# Fitting a minibinder to a DUF1905 domain-containing protein

How do you cover a surface that is both greasy and charged? This site on a DUF1905 domain-containing protein from Micrococcales mixes aromatic rings, which are best shielded from water, with polar groups that are costly to bury without a partner. A binder has to accommodate both.

The target sequence: MDQTFEFTAVLWPWRARNQMWTFVTVPDDISDEVEALQSEKRRGFGAVKVRVTVGGTVWDTSMFPSKEHSAYILPIKAAVRKAEGMALDDAVAVSMKLIAV

The starting minibinder, 86 residues long: NIKGFNMTKKELYKTFDEQTKELLKKIEEFRKLKKEKPGSKELDDLRSEIEDTHQEIFVVANLRLSEPKMDIMDKIKKIINKVFNQ

Co-folded model of the target and the binder:
Amino acid sequence: MDQTFEFTAVLWPWRARNQMWTFVTVPDDISDEVEALQSEKRRGFGAVKVRVTVGGTVWDTSMFPSKEHSAYILPIKAAVRKAEGMALDDAVAVSMKLIAV
Amino acid sequence: NIKGFNMTKKELYKTFDEQTKELLKKIEEFRKLKKEKPGSKELDDLRSEIEDTHQEIFVVANLRLSEPKMDIMDKIKKIINKVFNQ
Repeated sequence: MDQTFEFTAVLWPWRARNQMWTFVTVPDDISDEVEALQSEKRRGFGAVKVRVTVGGTVWDTSMFPSKEHSAYILPIKAAVRKAEGMALDDAVAVSMKLIAV
Repeated sequence: NIKGFNMTKKELYKTFDEQTKELLKKIEEFRKLKKEKPGSKELDDLRSEIEDTHQEIFVVANLRLSEPKMDIMDKIKKIINKVFNQ
């Protein structure tokens, strides 16, 4: 089942093992809707595979449940950030489609 | 009410073991597929799947688990890089 979600969110940094990662937080309503669509037999850590479009760039990734944010967090690769001219704290328009529902 | 938040520590460690085993299996499948179908779409898809799986385990290990688990993920990343560039 292909369902598309669109939202705008702020790009924020996260650092692990001396590498900088960037994420957007998926809005609460969309996060809850995505969670309601997940199979009860879902394996793993609860990550959800998505196809993401930002500007002219499309890629596949996983978004992660974050207890701190009470929402899913979606990684934005450095290559996408550079290609689309994004900076930290910018509002990013995101379109995403669930892959593994 | 995201269900992934409620995994116990025991469940997290068990899942880590399961997911790292699956990741290592995918890496071996990549090695074989690269020999059989170099440059194929299937190979590109598997490469992306390996990267996504490693990223998922890495993020969870950092947020919810421990430094020895992060060390394991660093070692697996080195294996991935070597296999991808062989």

Every structure and every effect on binding described here comes from computation, with nothing measured at the bench. Each candidate edits the binder and is compared with the baseline, the best design up to that point.

## 1. V59Y

What happens when V59Y puts a tyrosine on the binder's second helix? Predicted affinity rises sharply, and this candidate becomes the baseline. The valine rests against target W14 and F64, whereas the tyrosine keeps W14, reaches I73 and hydrogen-bonds to S66. A long ring with a polar tip plausibly suits a greasy patch with a serine at its edge. Elsewhere, binder D52 gains a salt bridge to target K77, while binder E22 loses one to target R43.

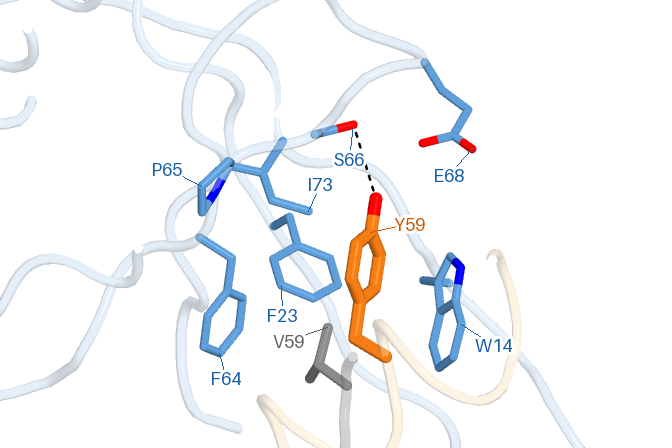
V59Y, with the old side chain in gray, the new one in orange and target residues, including W14, F64, S66 and I73, in blue. Dashes in these pictures mark polar contacts in a single prediction; a bond that most other predictions lack is treated as absent in the text.

## 2. E67Y

Does it matter if E67Y trades a charge for a ring on the third helix? Predicted binding hardly moves, so the baseline stays. The glutamate forms a salt bridge with target R17, which the tyrosine only grazes. Binder D71 and D74 also pair with that arginine in the starting design, which may make this bridge dispensable.

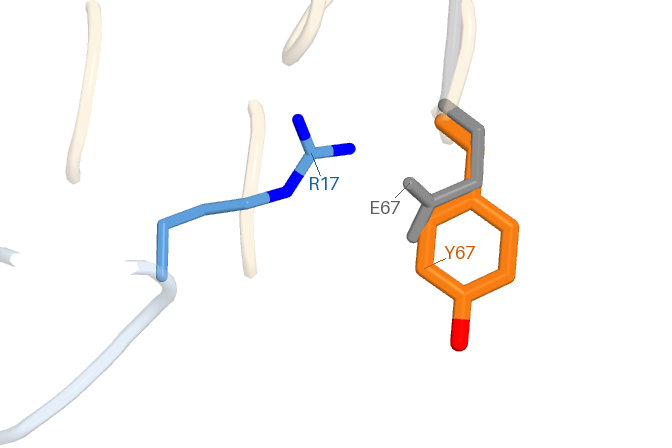
E67Y beside target R17.

## 3. Q55Y/V60I

How does the second helix fare with the larger side chains of Q55Y/V60I? It is predicted to bind far worse, and the edits are dropped. Binder Y55 keeps the glutamine's contacts with target W21, F64 and P75 and adds K77, while binder I60 meets target F45 as the valine does. Contacts with target S39 and R42 disappear elsewhere. The added bulk may disturb the fit, but neither edit can be singled out.

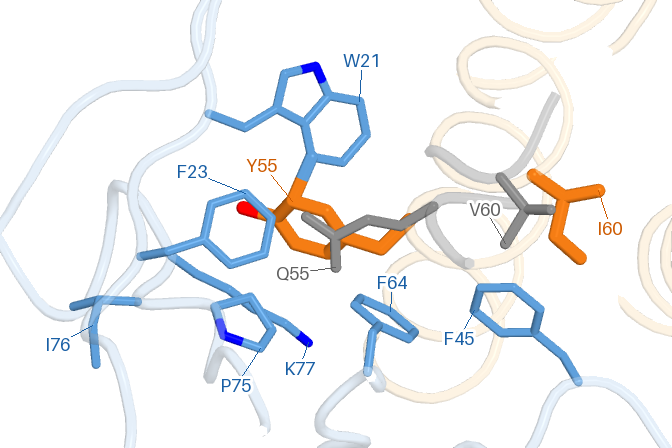
Q55Y/V60I among target W21, F45, F64, P75 and K77.

## 4. I57M/Y59V

What follows from I57M/Y59V, both on the second helix? The pair is predicted to destabilize the complex greatly and is set aside. Valine gives up the hydrogen bond to target S66 and the contact with I73, and methionine only brushes target F45, where isoleucine sits against it. The binder also shifts, pulling its I2 off target E35, P65 and A71. Either edit could contribute.

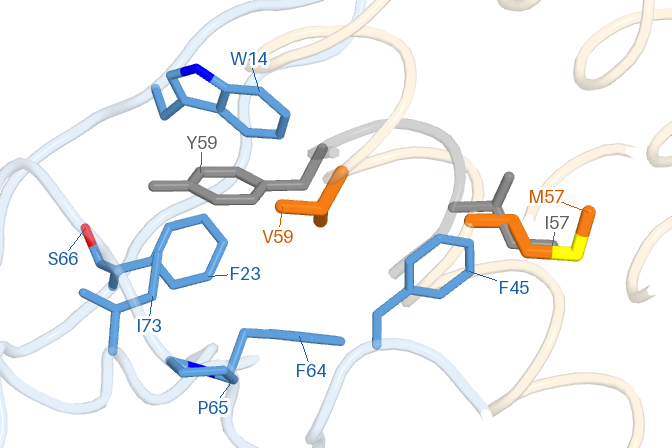
I57M/Y59V with target W14, F45, F64, S66 and I73.

## 5. F5Y/Y59F

What if F5Y/Y59F adds a hydroxyl to the binder's opening loop and removes one from its second helix? This is expected to be a much weaker binder, and the baseline holds. Binder F59 touches target W14, W21, F23, F64 and I73 but cannot hydrogen-bond to S66. Binder Y5 loses the phenylalanine's contacts with target S70 and A71. Broad aromatic contact apparently fails to offset the combined losses.

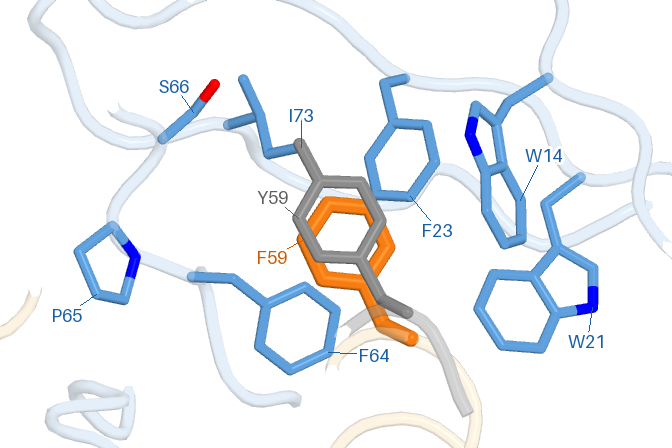
Y59F among target W14, W21, F23, F64, S66 and I73.

## 6. T15E/Y59I

Which way does T15E/Y59I, spanning the first two helices, move the design? Predicted affinity falls steeply, so neither edit is kept. Binder E15 retains the threonine's contacts with target G44 and F45 and adds a hydrogen bond to the G44 backbone. Binder I59 lies against target W14, W21 and F64 but misses S66 and I73. Losing the tyrosine is a likely cause, though it is not isolated here.

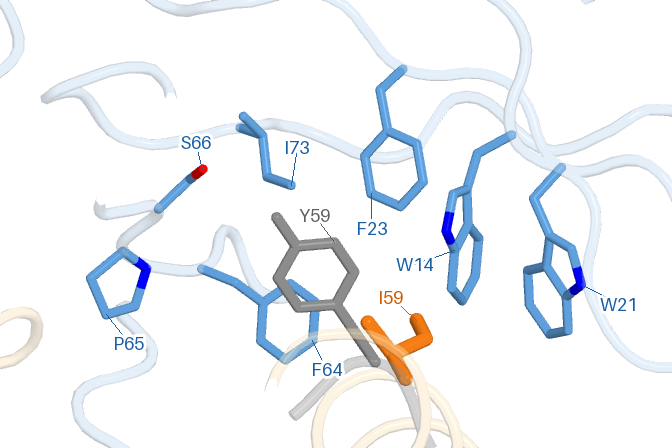
Y59I near target W14, W21, F64, S66 and I73.

## 7. E56Y

How does the complex respond to E56Y on the second helix? The edit is predicted to weaken binding and is left behind. Like the glutamate, the tyrosine touches target F45, A47 and F64, and it adds hydrogen bonds to the backbone of F45, G46 and A47. However, the binder's opening loop loses contacts with target S39, R42 and P65. A local gain may come at the expense of the fit elsewhere.

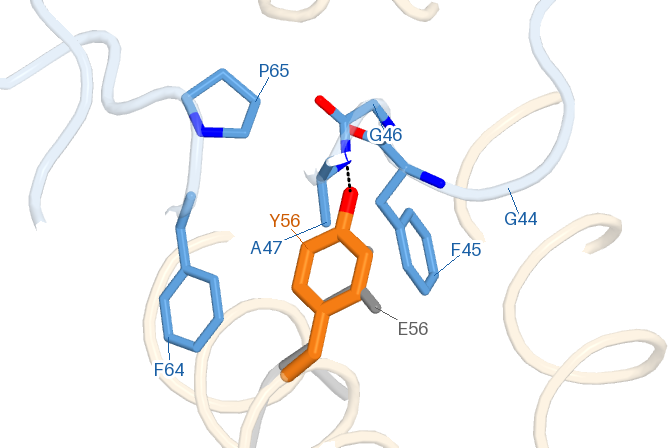
E56Y beside target F45, G46, A47 and F64.

## 8. K3D/I57E

What do the acids of K3D/I57E do in the opening loop and second helix? They are predicted to destabilize the complex, leaving the baseline in place. Binder K3 forms a salt bridge with target E35 and a hydrogen bond to the S39 backbone, whereas aspartate sets a like charge beside E35. Binder E57 scarcely reaches target F45, the isoleucine's partner. Repulsion and lost hydrophobic contact are both reasonable explanations.

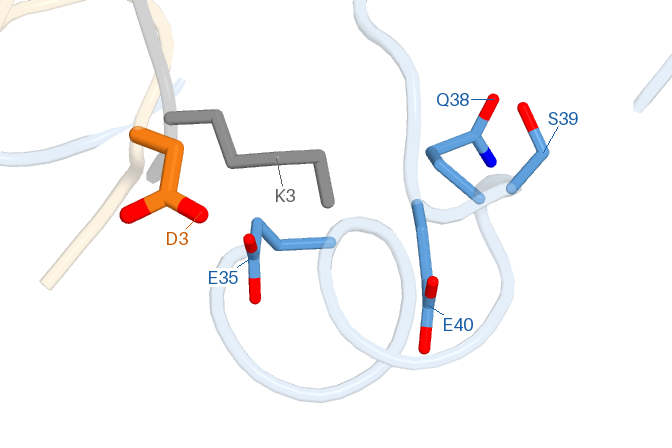
K3D near target E35, S39 and E40.

## 9. F58N

What comes of F58N, which swaps a ring for a small amide on the second helix? The candidate is predicted to bind far worse and is discarded. Binder F58 lies against target W14, A16, R17, Q19 and W21. The asparagine variant cannot be placed reliably on the target, so its contacts are unknown, but a short polar side chain probably cannot cover that surface.

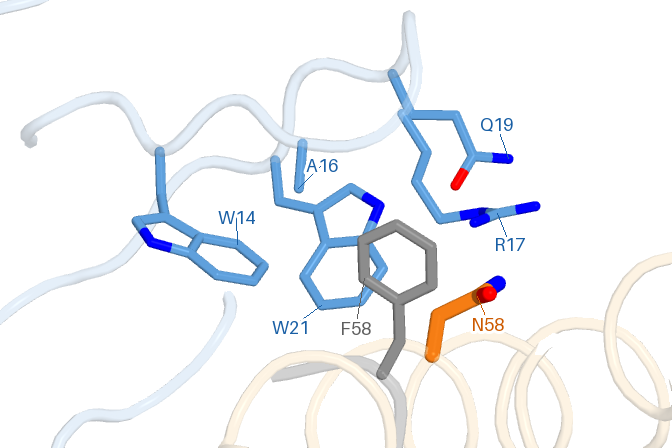
F58N with target W14, A16, R17, Q19 and W21.

## 10. D52N

Does removing a charge from the second helix with D52N make a difference? Predicted affinity is about level, and the baseline keeps D52. The aspartate's salt bridge to target K77 gives way to a hydrogen bond between the asparagine and target T61. One polar interaction may simply stand in for the other.

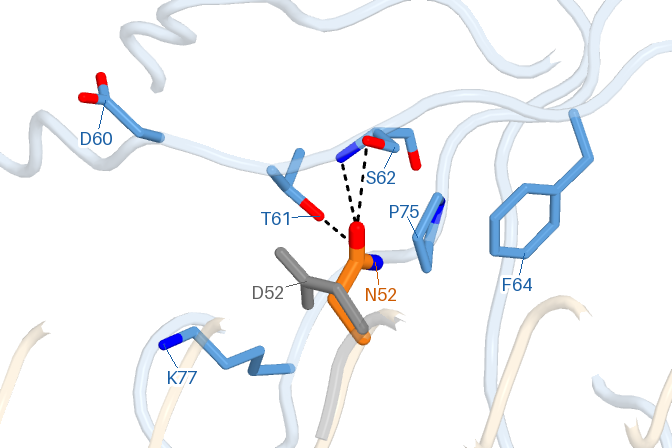
D52N near target T61 and K77.

## 11. Q19E/Q55L

What happens when Q19E/Q55L replaces glutamines on the binder's first and second helices? The pair is predicted to strengthen binding, and both edits enter the baseline. Binder E19 stays against target G44 and F45 and adds a salt bridge to R43. Binder L55 keeps target W21, F64 and P75 and also reaches F23. Leucine may fit this hydrophobic patch better than polar glutamine or bulky tyrosine, although the credit cannot be divided between the edits.

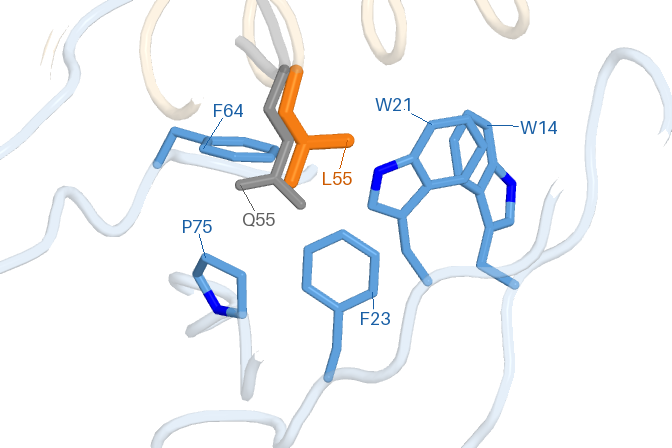
Q55L among target W21, F23, F64 and P75.

## 12. M7Y/L12I

How does M7Y/L12I, in the opening loop and first helix, compare? It is expected to be a weaker binder and goes no further. Both positions touch target F45 before and after. Elsewhere, binder E19 loses its salt bridge to target R43, and binder E19 and I57 both leave target F45. The new shapes may alter how their neighbours meet this target loop.

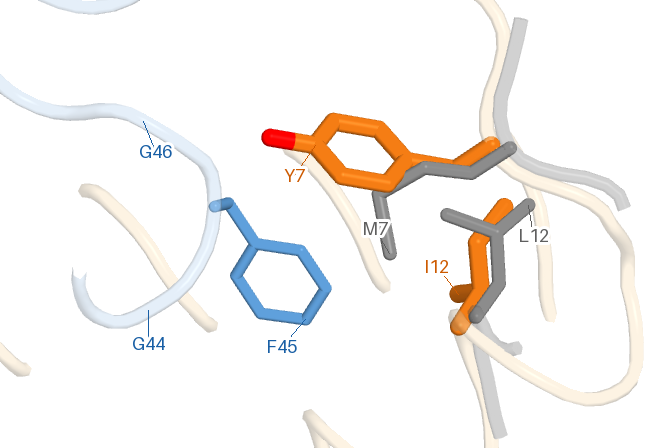
M7Y/L12I beside target G44, F45 and G46.

## 13. F16E/E19F

What if F16E/E19F makes a ring and an acid trade places on the first helix? Predicted affinity falls a long way, and the baseline stands. Binder F16 only skims target F45, and E16 finds no lasting partner. Binder F19 touches target R43, G44 and F45 but cannot form the glutamate's salt bridge. Binder F5 also leaves target S66, K67 and S70, suggesting a disturbance well beyond the edited positions.

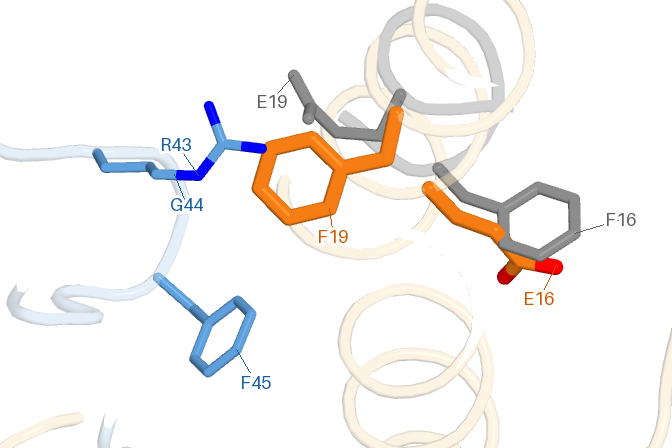
F16E/E19F near target R43, G44 and F45, with the old binder laid onto the new pose.

## 14. H54Y/M70V

Where does H54Y/M70V, on the second and third helices, take the design? It is predicted to bind better and becomes the baseline. The histidine has no consistent partner, while the tyrosine lies against target Q19 and W21 and hydrogen-bonds to that glutamine. Binder V70 touches target R17, as the methionine does. The tyrosine's reach is a plausible explanation, but the edits are not tested separately. The gain comes even though binder E19 loses its salt bridge to target R43.

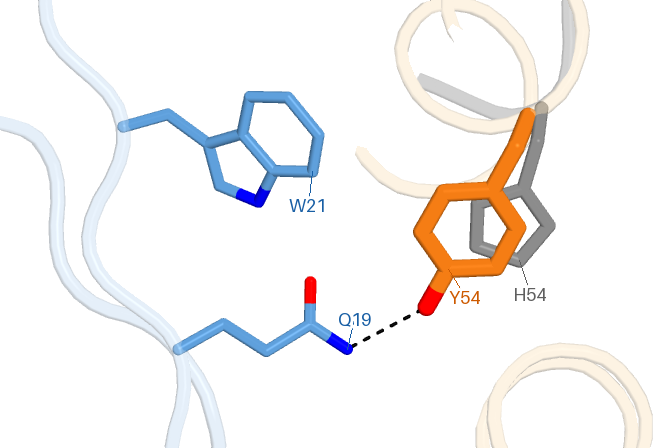
H54Y beside target Q19 and W21.

## 15. K3R/Y54F

What do the conservative edits K3R/Y54F do in the opening loop and second helix? Predicted binding is essentially unchanged, and neither is adopted. Binder R3 keeps the lysine's backbone hydrogen bond to target E35, adding a salt bridge there and contacts with target S39 and R42. Binder F54 keeps target W21 but loses target Q19. The gains and losses may cancel, or each may matter little.

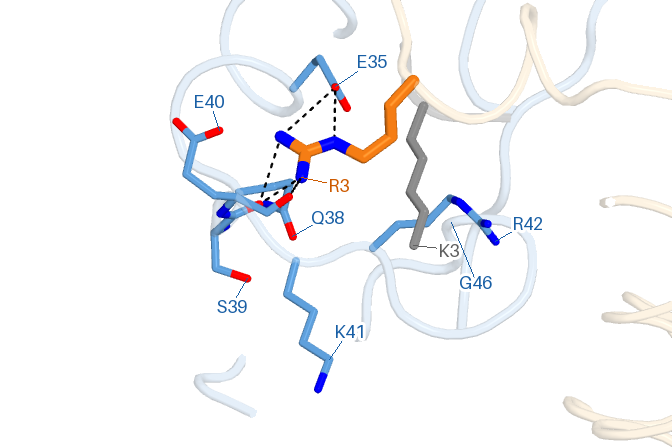
K3R near target E35, S39 and R42.

## 16. Y59V

What does Y59V do by itself on the second helix? It is predicted to weaken binding, so the tyrosine stays. Binder Y59 touches target W14, F64 and I73 and hydrogen-bonds to S66, while valine retains only W14. This isolates the tyrosine's value in the current baseline, though it does not separate the ring's contribution from the hydroxyl's.

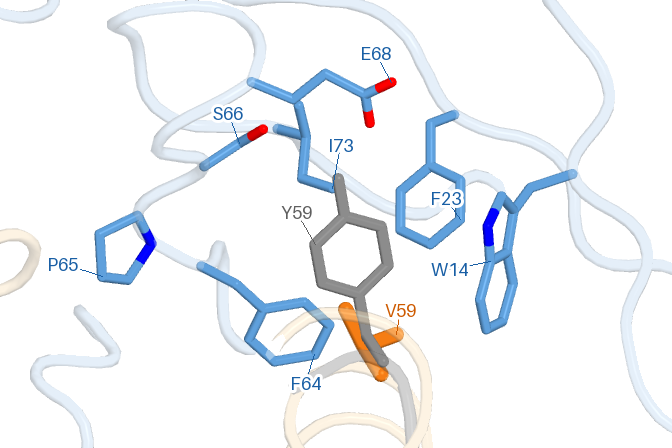
Y59V among target W14, F64, S66 and I73.

## 17. S48N

Does S48N, a longer polar side chain on the second helix, change anything? The complex is predicted to be about as stable as before, and the baseline keeps its serine. Both side chains make only glancing contact with target K77, so this position seems to lie at the fringe of the interface.

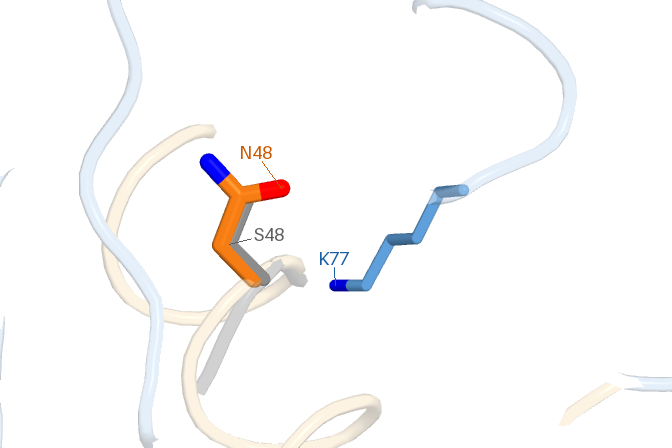
S48N beside target K77.

## What this target wants from a binder

The best design overall is candidate 14, which carries Q19E/H54Y/Q55L/V59Y/M70V and is predicted to bind far better than the start.

Its sequence: NIKGFNMTKKELYKTFDEETKELLKKIEEFRKLKKEKPGSKELDDLRSEIEDTYLEIFYVANLRLSEPKVDIMDKIKKIINKVFNQ

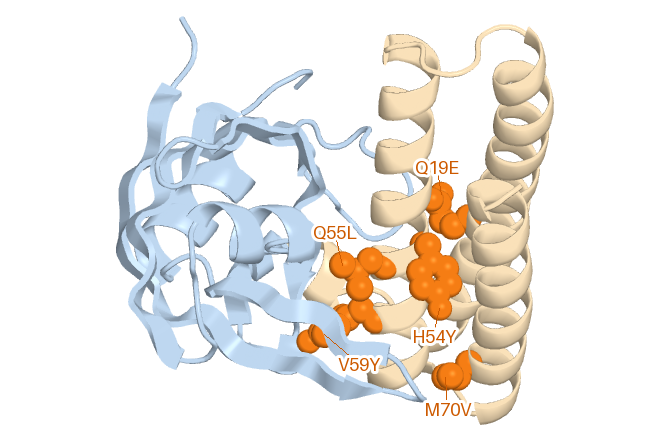
The final complex, with the target in pale blue, the binder in pale orange and side chains that differ from the start as orange spheres.

The predictions favor a second helix that covers the target's aromatic strands. The clearest evidence is for a phenylalanine at binder position 58, spanning target W14, A16 and R17, and a tyrosine at 59, joining hydrophobic contact to a hydrogen bond with target S66. Leucine at 55 and an aromatic ring at 54, both against target W21, are also favored, though their support comes from paired edits.

Around this core, the favored design surrounds target F45 with binder M7, L12, T15, E19, E56 and V60, and lays binder I2 and F5 around target P65. Lysine or arginine at binder position 3 suits the neighbourhood of target E35. Acidic side chains face target R17 and K77, although the individual charges at binder positions 67 and 52 appear replaceable.

The predictions argue against shrinking binder positions 58 or 59 and against tyrosine at 56. With less certainty, they disfavor an acid beside target E35, tyrosine at binder position 55, and reshaping the hydrophobic side chains around target F45. Extra contacts at an edited position are no guarantee of higher predicted affinity, so check what the rest of the interface gives up.